# Design review: a nanobody against a bacterial carboxypeptidase regulatory-like domain-containing protein

Target sequence: MLVMLVAVPVLSRAESPERAPPGVFIGTVIGVKSGEPVPDVAVIATSPSFSGERGAVTDEQGRYRLPMLPAGTYTLRFEHPDFNTYSRSDILLRANRTVRVKVELLELPPPPPPPDPAIVKQTRK

Starting nanobody: QLQLVESGGGLVQAGGSMRLSCAASGSISLFTLGWHRQAPGKQRELVAAISDESTEYDDSVKGRFTISRDNTKNTVYLQMNSLKVEDTAVYYCARGLIGGIKLPYWGQGTQVTVSS

Predicted complex (target, then binder):
Amino acid sequence: MLVMLVAVPVLSRAESPERAPPGVFIGTVIGVKSGEPVPDVAVIATSPSFSGERGAVTDEQGRYRLPMLPAGTYTLRFEHPDFNTYSRSDILLRANRTVRVKVELLELPPPPPPPDPAIVKQTRK
Amino acid sequence: QLQLVESGGGLVQAGGSMRLSCAASGSISLFTLGWHRQAPGKQRELVAAISDESTEYDDSVKGRFTISRDNTKNTVYLQMNSLKVEDTAVYYCARGLIGGIKLPYWGQGTQVTVSS
């Protein structure tokens, strides 16, 4: 008699939870020229003390939170398509500490629209 | 600033295959990546997208196109099989925001021409 055990996959994150160190980055991002909060900024954390990257995105008030980070020395990179990319290095994060990093991003000129490849082919020479 | 450079386009006969590549100047591991295309006289449309654990395809390319990426090379690929004349377009690589479906970064494009 064949008994078929169907394992129901448990919905979980891609990597196993590890003991979470309680280091945190928080902060805000504003535009240099506008003085206004910048939403949708990618905030990317790297450190020699671990492999990979950790990320967050700013909310409509330009606020971000990067929780549960191991102690170490960090670089934070701030990316948004309408602003110059900015990085701040050598940020020490100790266990059980929250470090606030406020950032001002310089606005880029509006990007040109992508080329429209169709118009050239549709005209007679 | 982030740059995306597409390559691998060109001329191919219908029924043929082609692989597009997109090299990013920065890390791609946390982001959604995608390919868009714009055929003559049409609006740009999403063709395929890839995130950490999922892929999505436009219905017109399902089963024929495969998106993939190599995070160590900061490169995303589009394998295109069983190409049709209707696939003729400029193909643009795009990178999104962390956890978002918007893909606001794009390259200059590579032309794919499928002849009958």

The site combined target strands carrying A42, I44, G55 and V57 with the acidic D40, E53 and E79 and the loop residues H80 and P81. The nanobody met it mainly through CDR1 and CDR3. Numbering is sequential along each chain, not by an antibody scheme, and all replacements were in the binder. Structures and binding outcomes alike were computed rather than measured.

## Trial 1: G100N

G100, in CDR3, had no steady target contact. Predicted affinity after G100N was reduced, and the starting design remained the baseline. The variant found no reliable pose, perhaps because this version of the loop needed glycine's flexibility.

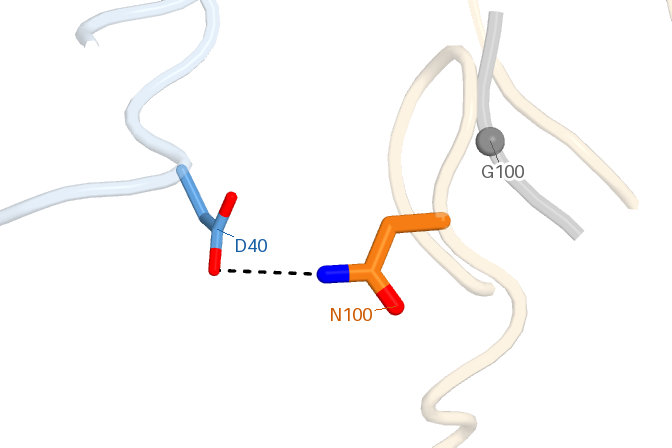
G100N near target D40, with the old residue gray, the new one orange and the target blue. Each close-up shows one of several predicted models, with close polar atoms joined by dashes; the discussion ignores those that don't recur across predictions.

## Trial 2: P104A

P104, in CDR3, only grazed target P81. With P104A, the binder was predicted to bind far better, and it became the baseline. Alanine also only grazed P81, but the pose shifted: binder L97 reached P81, while S29 lost its hydrogen bond to target E53 and F31 left target A42. Removing proline's backbone constraint may have let CDR3 settle better.

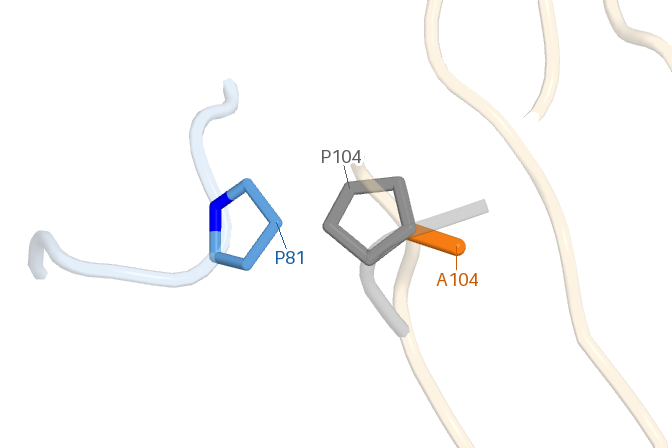
P104A beside target P81.

## Trial 3: F31Y, R95K, L97F, Y105R

F31, in CDR1, lay against target I44. In CDR3, R95 formed a salt bridge with target E79, L97 touched D40 and P81, and Y105 touched E79 and P81 while hydrogen-bonding to the H80 backbone. For predicted binding, the set was strongly detrimental. No dependable pose emerged; disturbing both partners of E79 was a plausible cause.

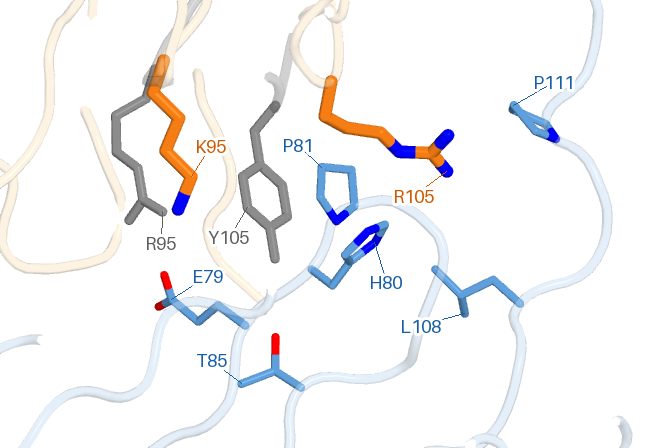
Y105R and R95K laid onto the baseline pose near target E79, H80 and P81.

## Trial 4: S29K, I98A, L103N, Y105M

S29 grazed target E53, I98 covered target A42 and G55 through V57, and L103 and Y105 met target H80. With these replacements, the modelled binder held the target far less firmly. It lacked a settled pose, possibly because it had lost hydrophobic packing at both the strands and the loop.

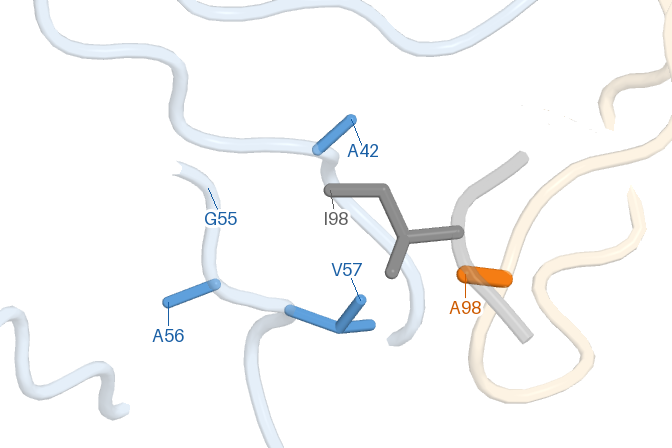
I98A laid onto the baseline pose near target A42, G55, A56 and V57.

## Trial 5: I98W

I98 rested on target A42, G55, A56 and V57. Computed affinity after I98W alone was reduced. Tryptophan kept only G55 and V57, and in the shifted pose binder L97 left target P81, although Q1 gained target L108 and F31 regained A42. The broad ring probably fitted this patch less well than isoleucine.

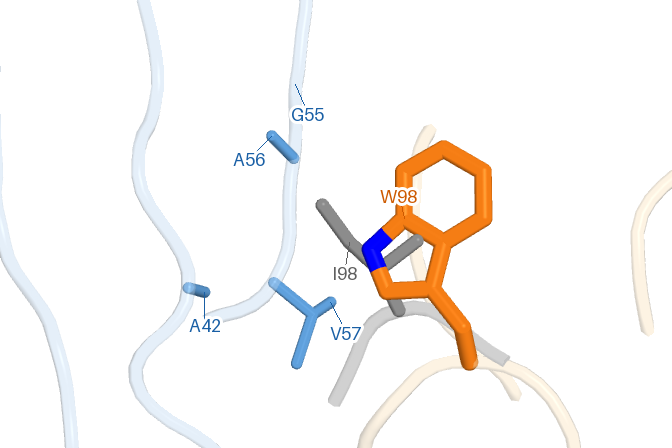
I98W with target A42, G55, A56 and V57.

## Trial 6: L30Y, F31Y, I98L, Y105N

L30 touched target I44, E53 and R54, F31 shared I44, I98 covered the strands, and Y105 engaged the target's H80 loop. With all four replaced, the binder was expected to bind far worse. It could not be placed reliably. Crowding near I44 or losing the ring at binder position 105 may have contributed.

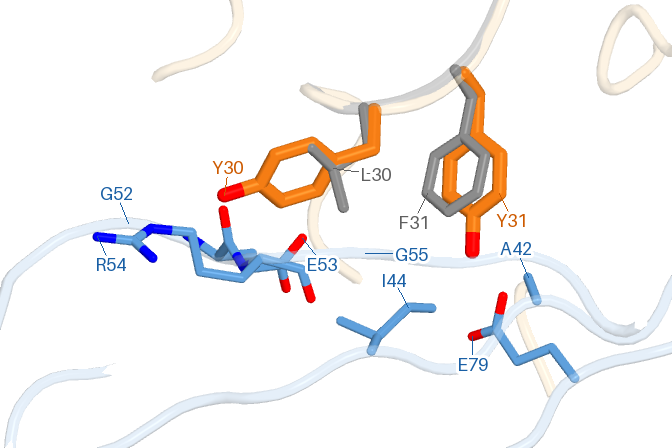
L30Y and F31Y laid onto the baseline pose near target A42, I44, E53 and R54.

## Trial 7: I98V, A104P

I98 lay on the patch around target G55, and A104 brushed target P81. The pair was predicted to be strongly detrimental, with no credible pose. Restoring proline probably undid the earlier gain, but the starting design had found a pose with P104, suggesting that the shorter valine also cost something.

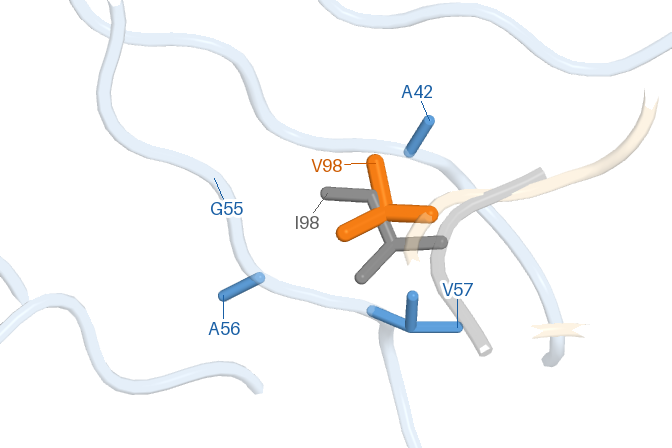
I98V with target A42, G55, A56 and V57.

## Trial 8: S27P, G96S, G100N, L103I

S27 hydrogen-bonded to target E53, L103 touched target H80, and neither glycine made steady contact. With these replacements, the modelled binder held the target more firmly, and all four entered the baseline.

P27 lay against target E53, I103 spanned target D40, H80 and P81, N100 grazed D40, and S96 made no steady contact. As the pose shifted, binder S29 regained its bond to E53, F31 regained target A42, and L97 traded P81 for target V57, while I98 lost A42 and G55. No single replacement could be credited, though N100, unfavorable in trial 1, was tolerated here.

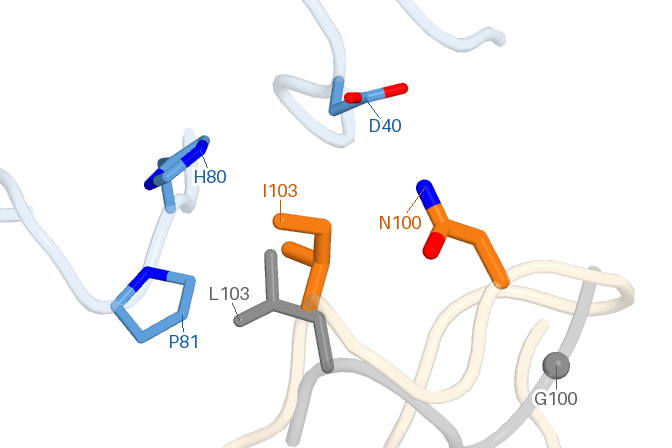
L103I and G100N with target D40, H80 and P81.

## Trial 9: L30I

L30, in CDR1, contacted target I44, E53 and R54. Predicted affinity after L30I was sharply reduced. Isoleucine kept the same partners, while the pose shifted and binder P27 gained I44. These contacts did not explain the loss.

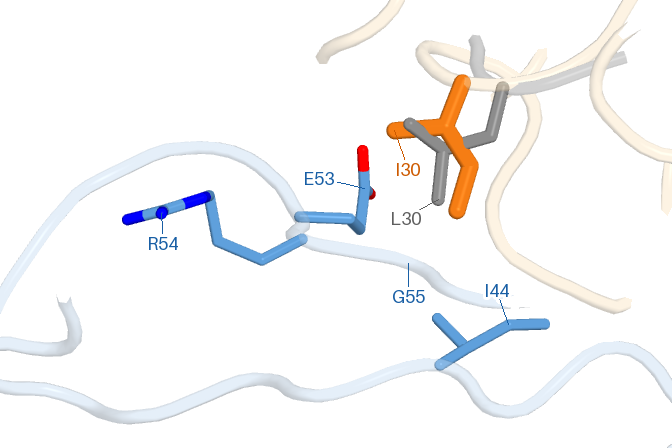
L30I with target I44, E53, R54 and G55.

## Trial 10: L30I, E53G

L30 touched target I44, E53 and R54, whereas the binder's own E53, in CDR2, had no steady contact. With both replaced, the binder was predicted to bind far worse. I30 lost R54, and binder I103 lost target D40, H80 and P81, although I98 gained packing along target G55 through V57. Removing the CDR2 charge evidently did not rescue L30I.

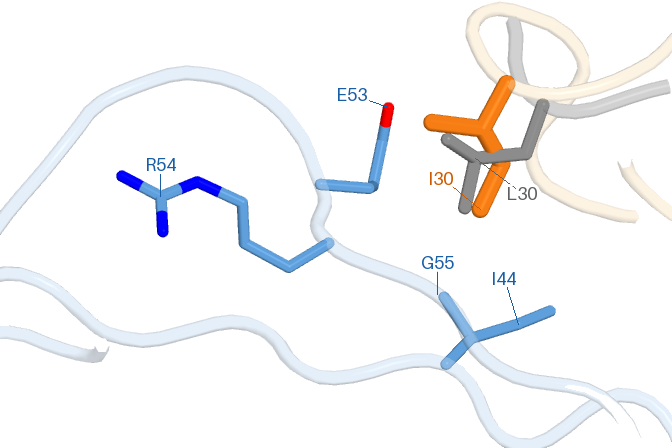
L30I beside target I44, E53, R54 and G55.

## Trial 11: L33V

L33, in CDR1, made no steady target contact. For predicted binding, L33V was about neutral, and it was not carried forward. Valine also stayed out of the interface, which probably explained the tolerance.

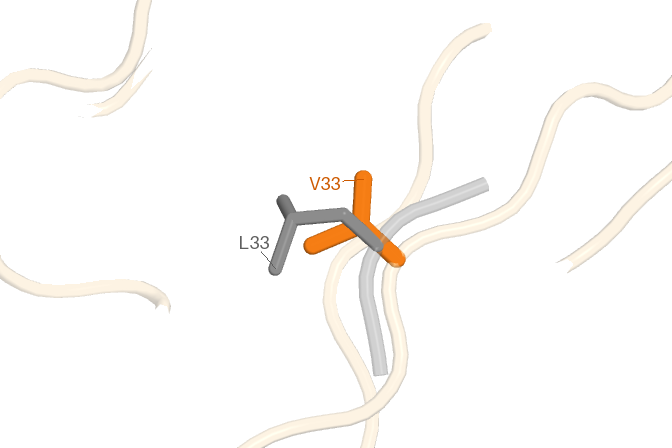
L33V, with no target residue close enough to draw.

## Trial 12: P27K, L97I, A104I, Y105W

P27 touched target E53, L97 touched target D40 and V57, A104 grazed target P81, and Y105 hydrogen-bonded to the target's H80 backbone. With these replacements, the modelled binder held the target far less firmly. Packing partners persisted and K27 added a salt bridge to E53, but W105 lacked the backbone bond. That loss was a possible cause, though not isolated.

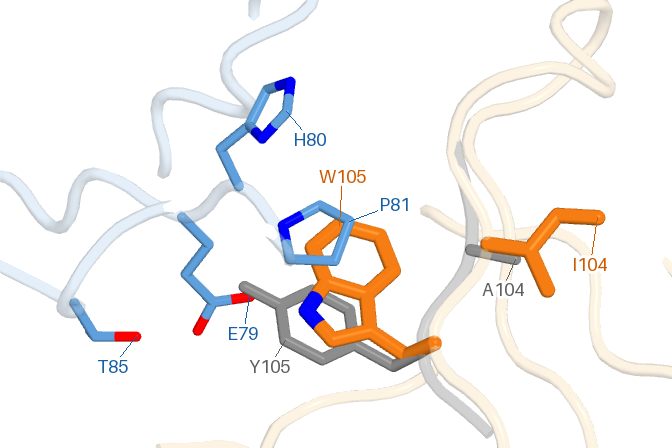
Y105W and A104I with target E79, H80, P81 and T85.

## Trial 13: L30I, I103G

L30 lay against target I44, E53 and R54, and I103 against target D40, H80 and P81. Computed affinity after this pair was improved, and both joined the baseline.

I30 kept I44 and E53, while G103 only brushed D40 and P81. In a shifted pose, binder L97 left D40 and spread onto target A42, I44 and G55; S29 lost its hydrogen bond and F31 lost A42. Only G103 distinguished this variant from trial 9, so glycine may have given CDR3 room for an arrangement that suited I30.

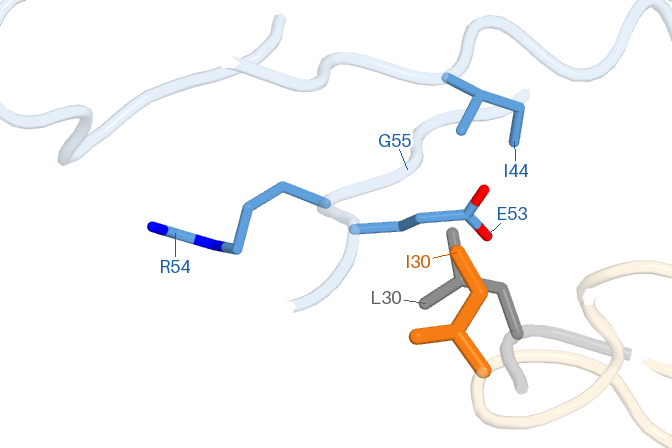
L30I near target I44, E53, R54 and G55.

## Trial 14: I98L, K102N, A104K, Y105H

I98 touched target V57, K102 touched target D40, A104 grazed target P81, and Y105 engaged target E79 through P81. With these CDR3 replacements, the binder was expected to bind far worse. No reliable pose remained. Losing the positive charge near D40, or tyrosine's reach toward H80, could have contributed.

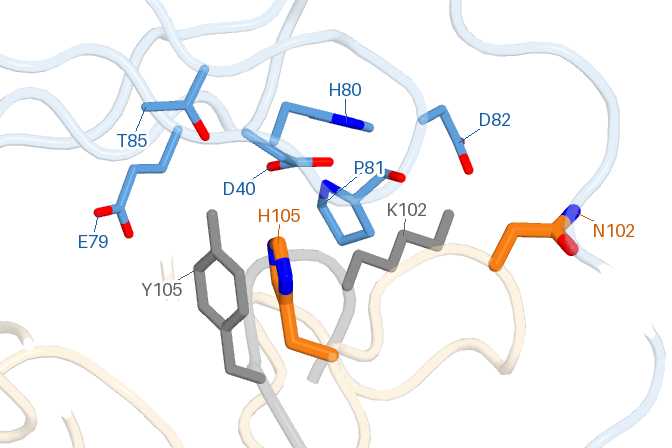
Y105H and K102N with target D40, E79, H80 and P81.

## Trial 15: F31W, L97V, N100G, Y105F

F31 touched target I44, and L97 covered target A42, I44 and G55 through V57. N100 hydrogen-bonded to target D40, and Y105 to the H80 backbone. For predicted binding, the set was strongly detrimental and left the pose uncertain. Shortening L97 while removing two polar groups probably weakened packing and hydrogen bonding together.

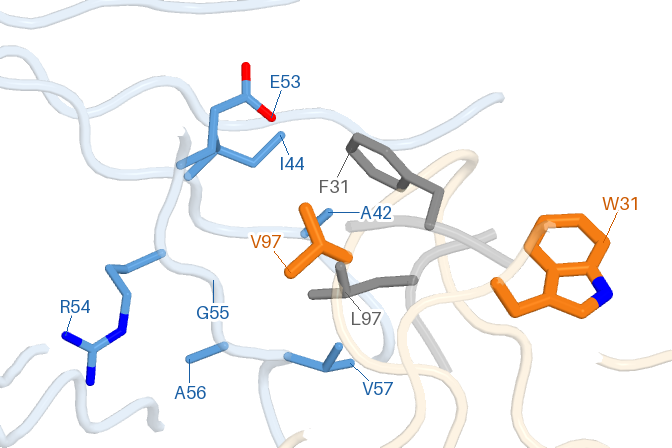
L97V and F31W with target A42, I44, G55 and V57.

## Trial 16: F31N, L97N, K102N, G103N

F31 and L97 shared target I44, K102 touched target D40, and G103 brushed D40 and P81. With asparagine at all four positions, the modelled binder held the target far less firmly. It had no settled pose, plausibly because polar amides were a poor match for the hydrophobic strand patch.

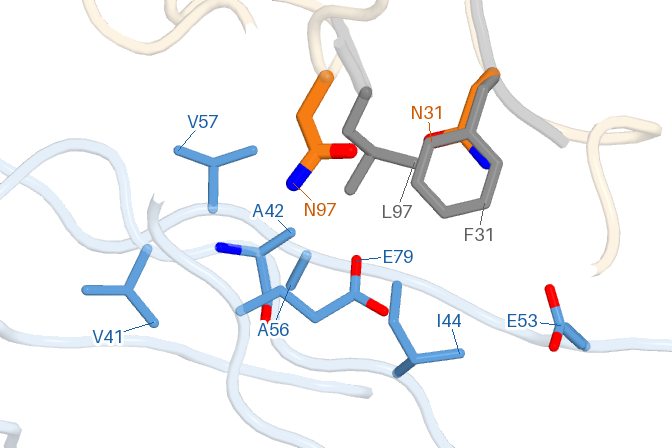
L97N and F31N laid onto the baseline pose near target A42, I44, A56 and V57.

## Trial 17: I30L

I30 contacted target I44 and E53. Predicted affinity after I30L was sharply reduced. Leucine regained target R54, and the shifted pose restored the bond from binder S29 to E53 and brought P27 onto target I44 and R77. However, binder L97 lost target A42, I44 and G55. The preference at position 30 thus appeared to depend on position 103: leucine with I103, isoleucine with G103.

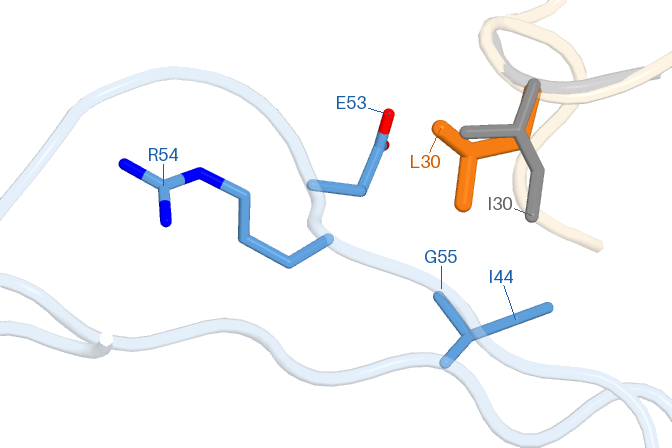
I30L near target I44, E53, R54 and G55, with the old binder laid onto the new pose.

## Final design and what the target wants

The best design came from trial 13 and was predicted to bind far better than the start. It carried S27P, L30I, G96S, G100N, L103G and P104A.

Final nanobody: QLQLVESGGGLVQAGGSMRLSCAASGPISIFTLGWHRQAPGKQRELVAAISDESTEYDDSVKGRFTISRDNTKNTVYLQMNSLKVEDTAVYYCARSLIGNIKGAYWGQGTQVTVSS

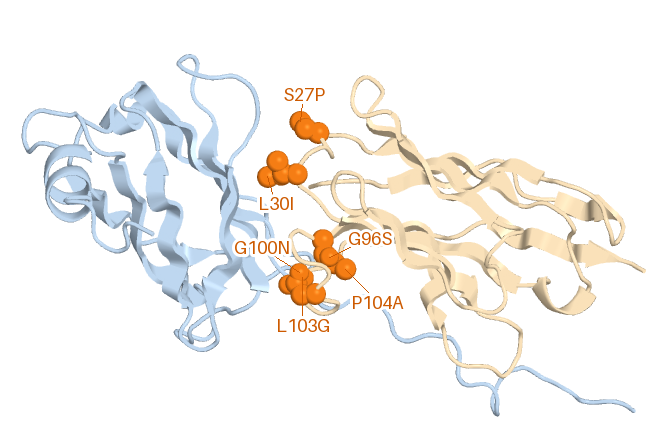
The final complex, with the target pale blue, the binder pale orange and side chains that differ from the start as orange spheres.

The predictions favored hydrophobic cover for the target strands: binder L97 across A42, I44 and G55 through V57, flanked by I30, F31 and I98. Around that patch, binder R95 formed a salt bridge with target E79, N100 and K102 met target D40, and P27 touched target E53. Binder Y105 supplied ring packing and a hydrogen bond to the target's H80 backbone, while Q1 bonded to the target's F83 backbone.

They also favored alanine over proline at binder position 104, and I30 and G103 as a pair. They argued against splitting that pair or placing tryptophan at 98. Every set that replaced L97 or Y105 fared far worse, so keeping both was the safer reading, although neither was tested alone.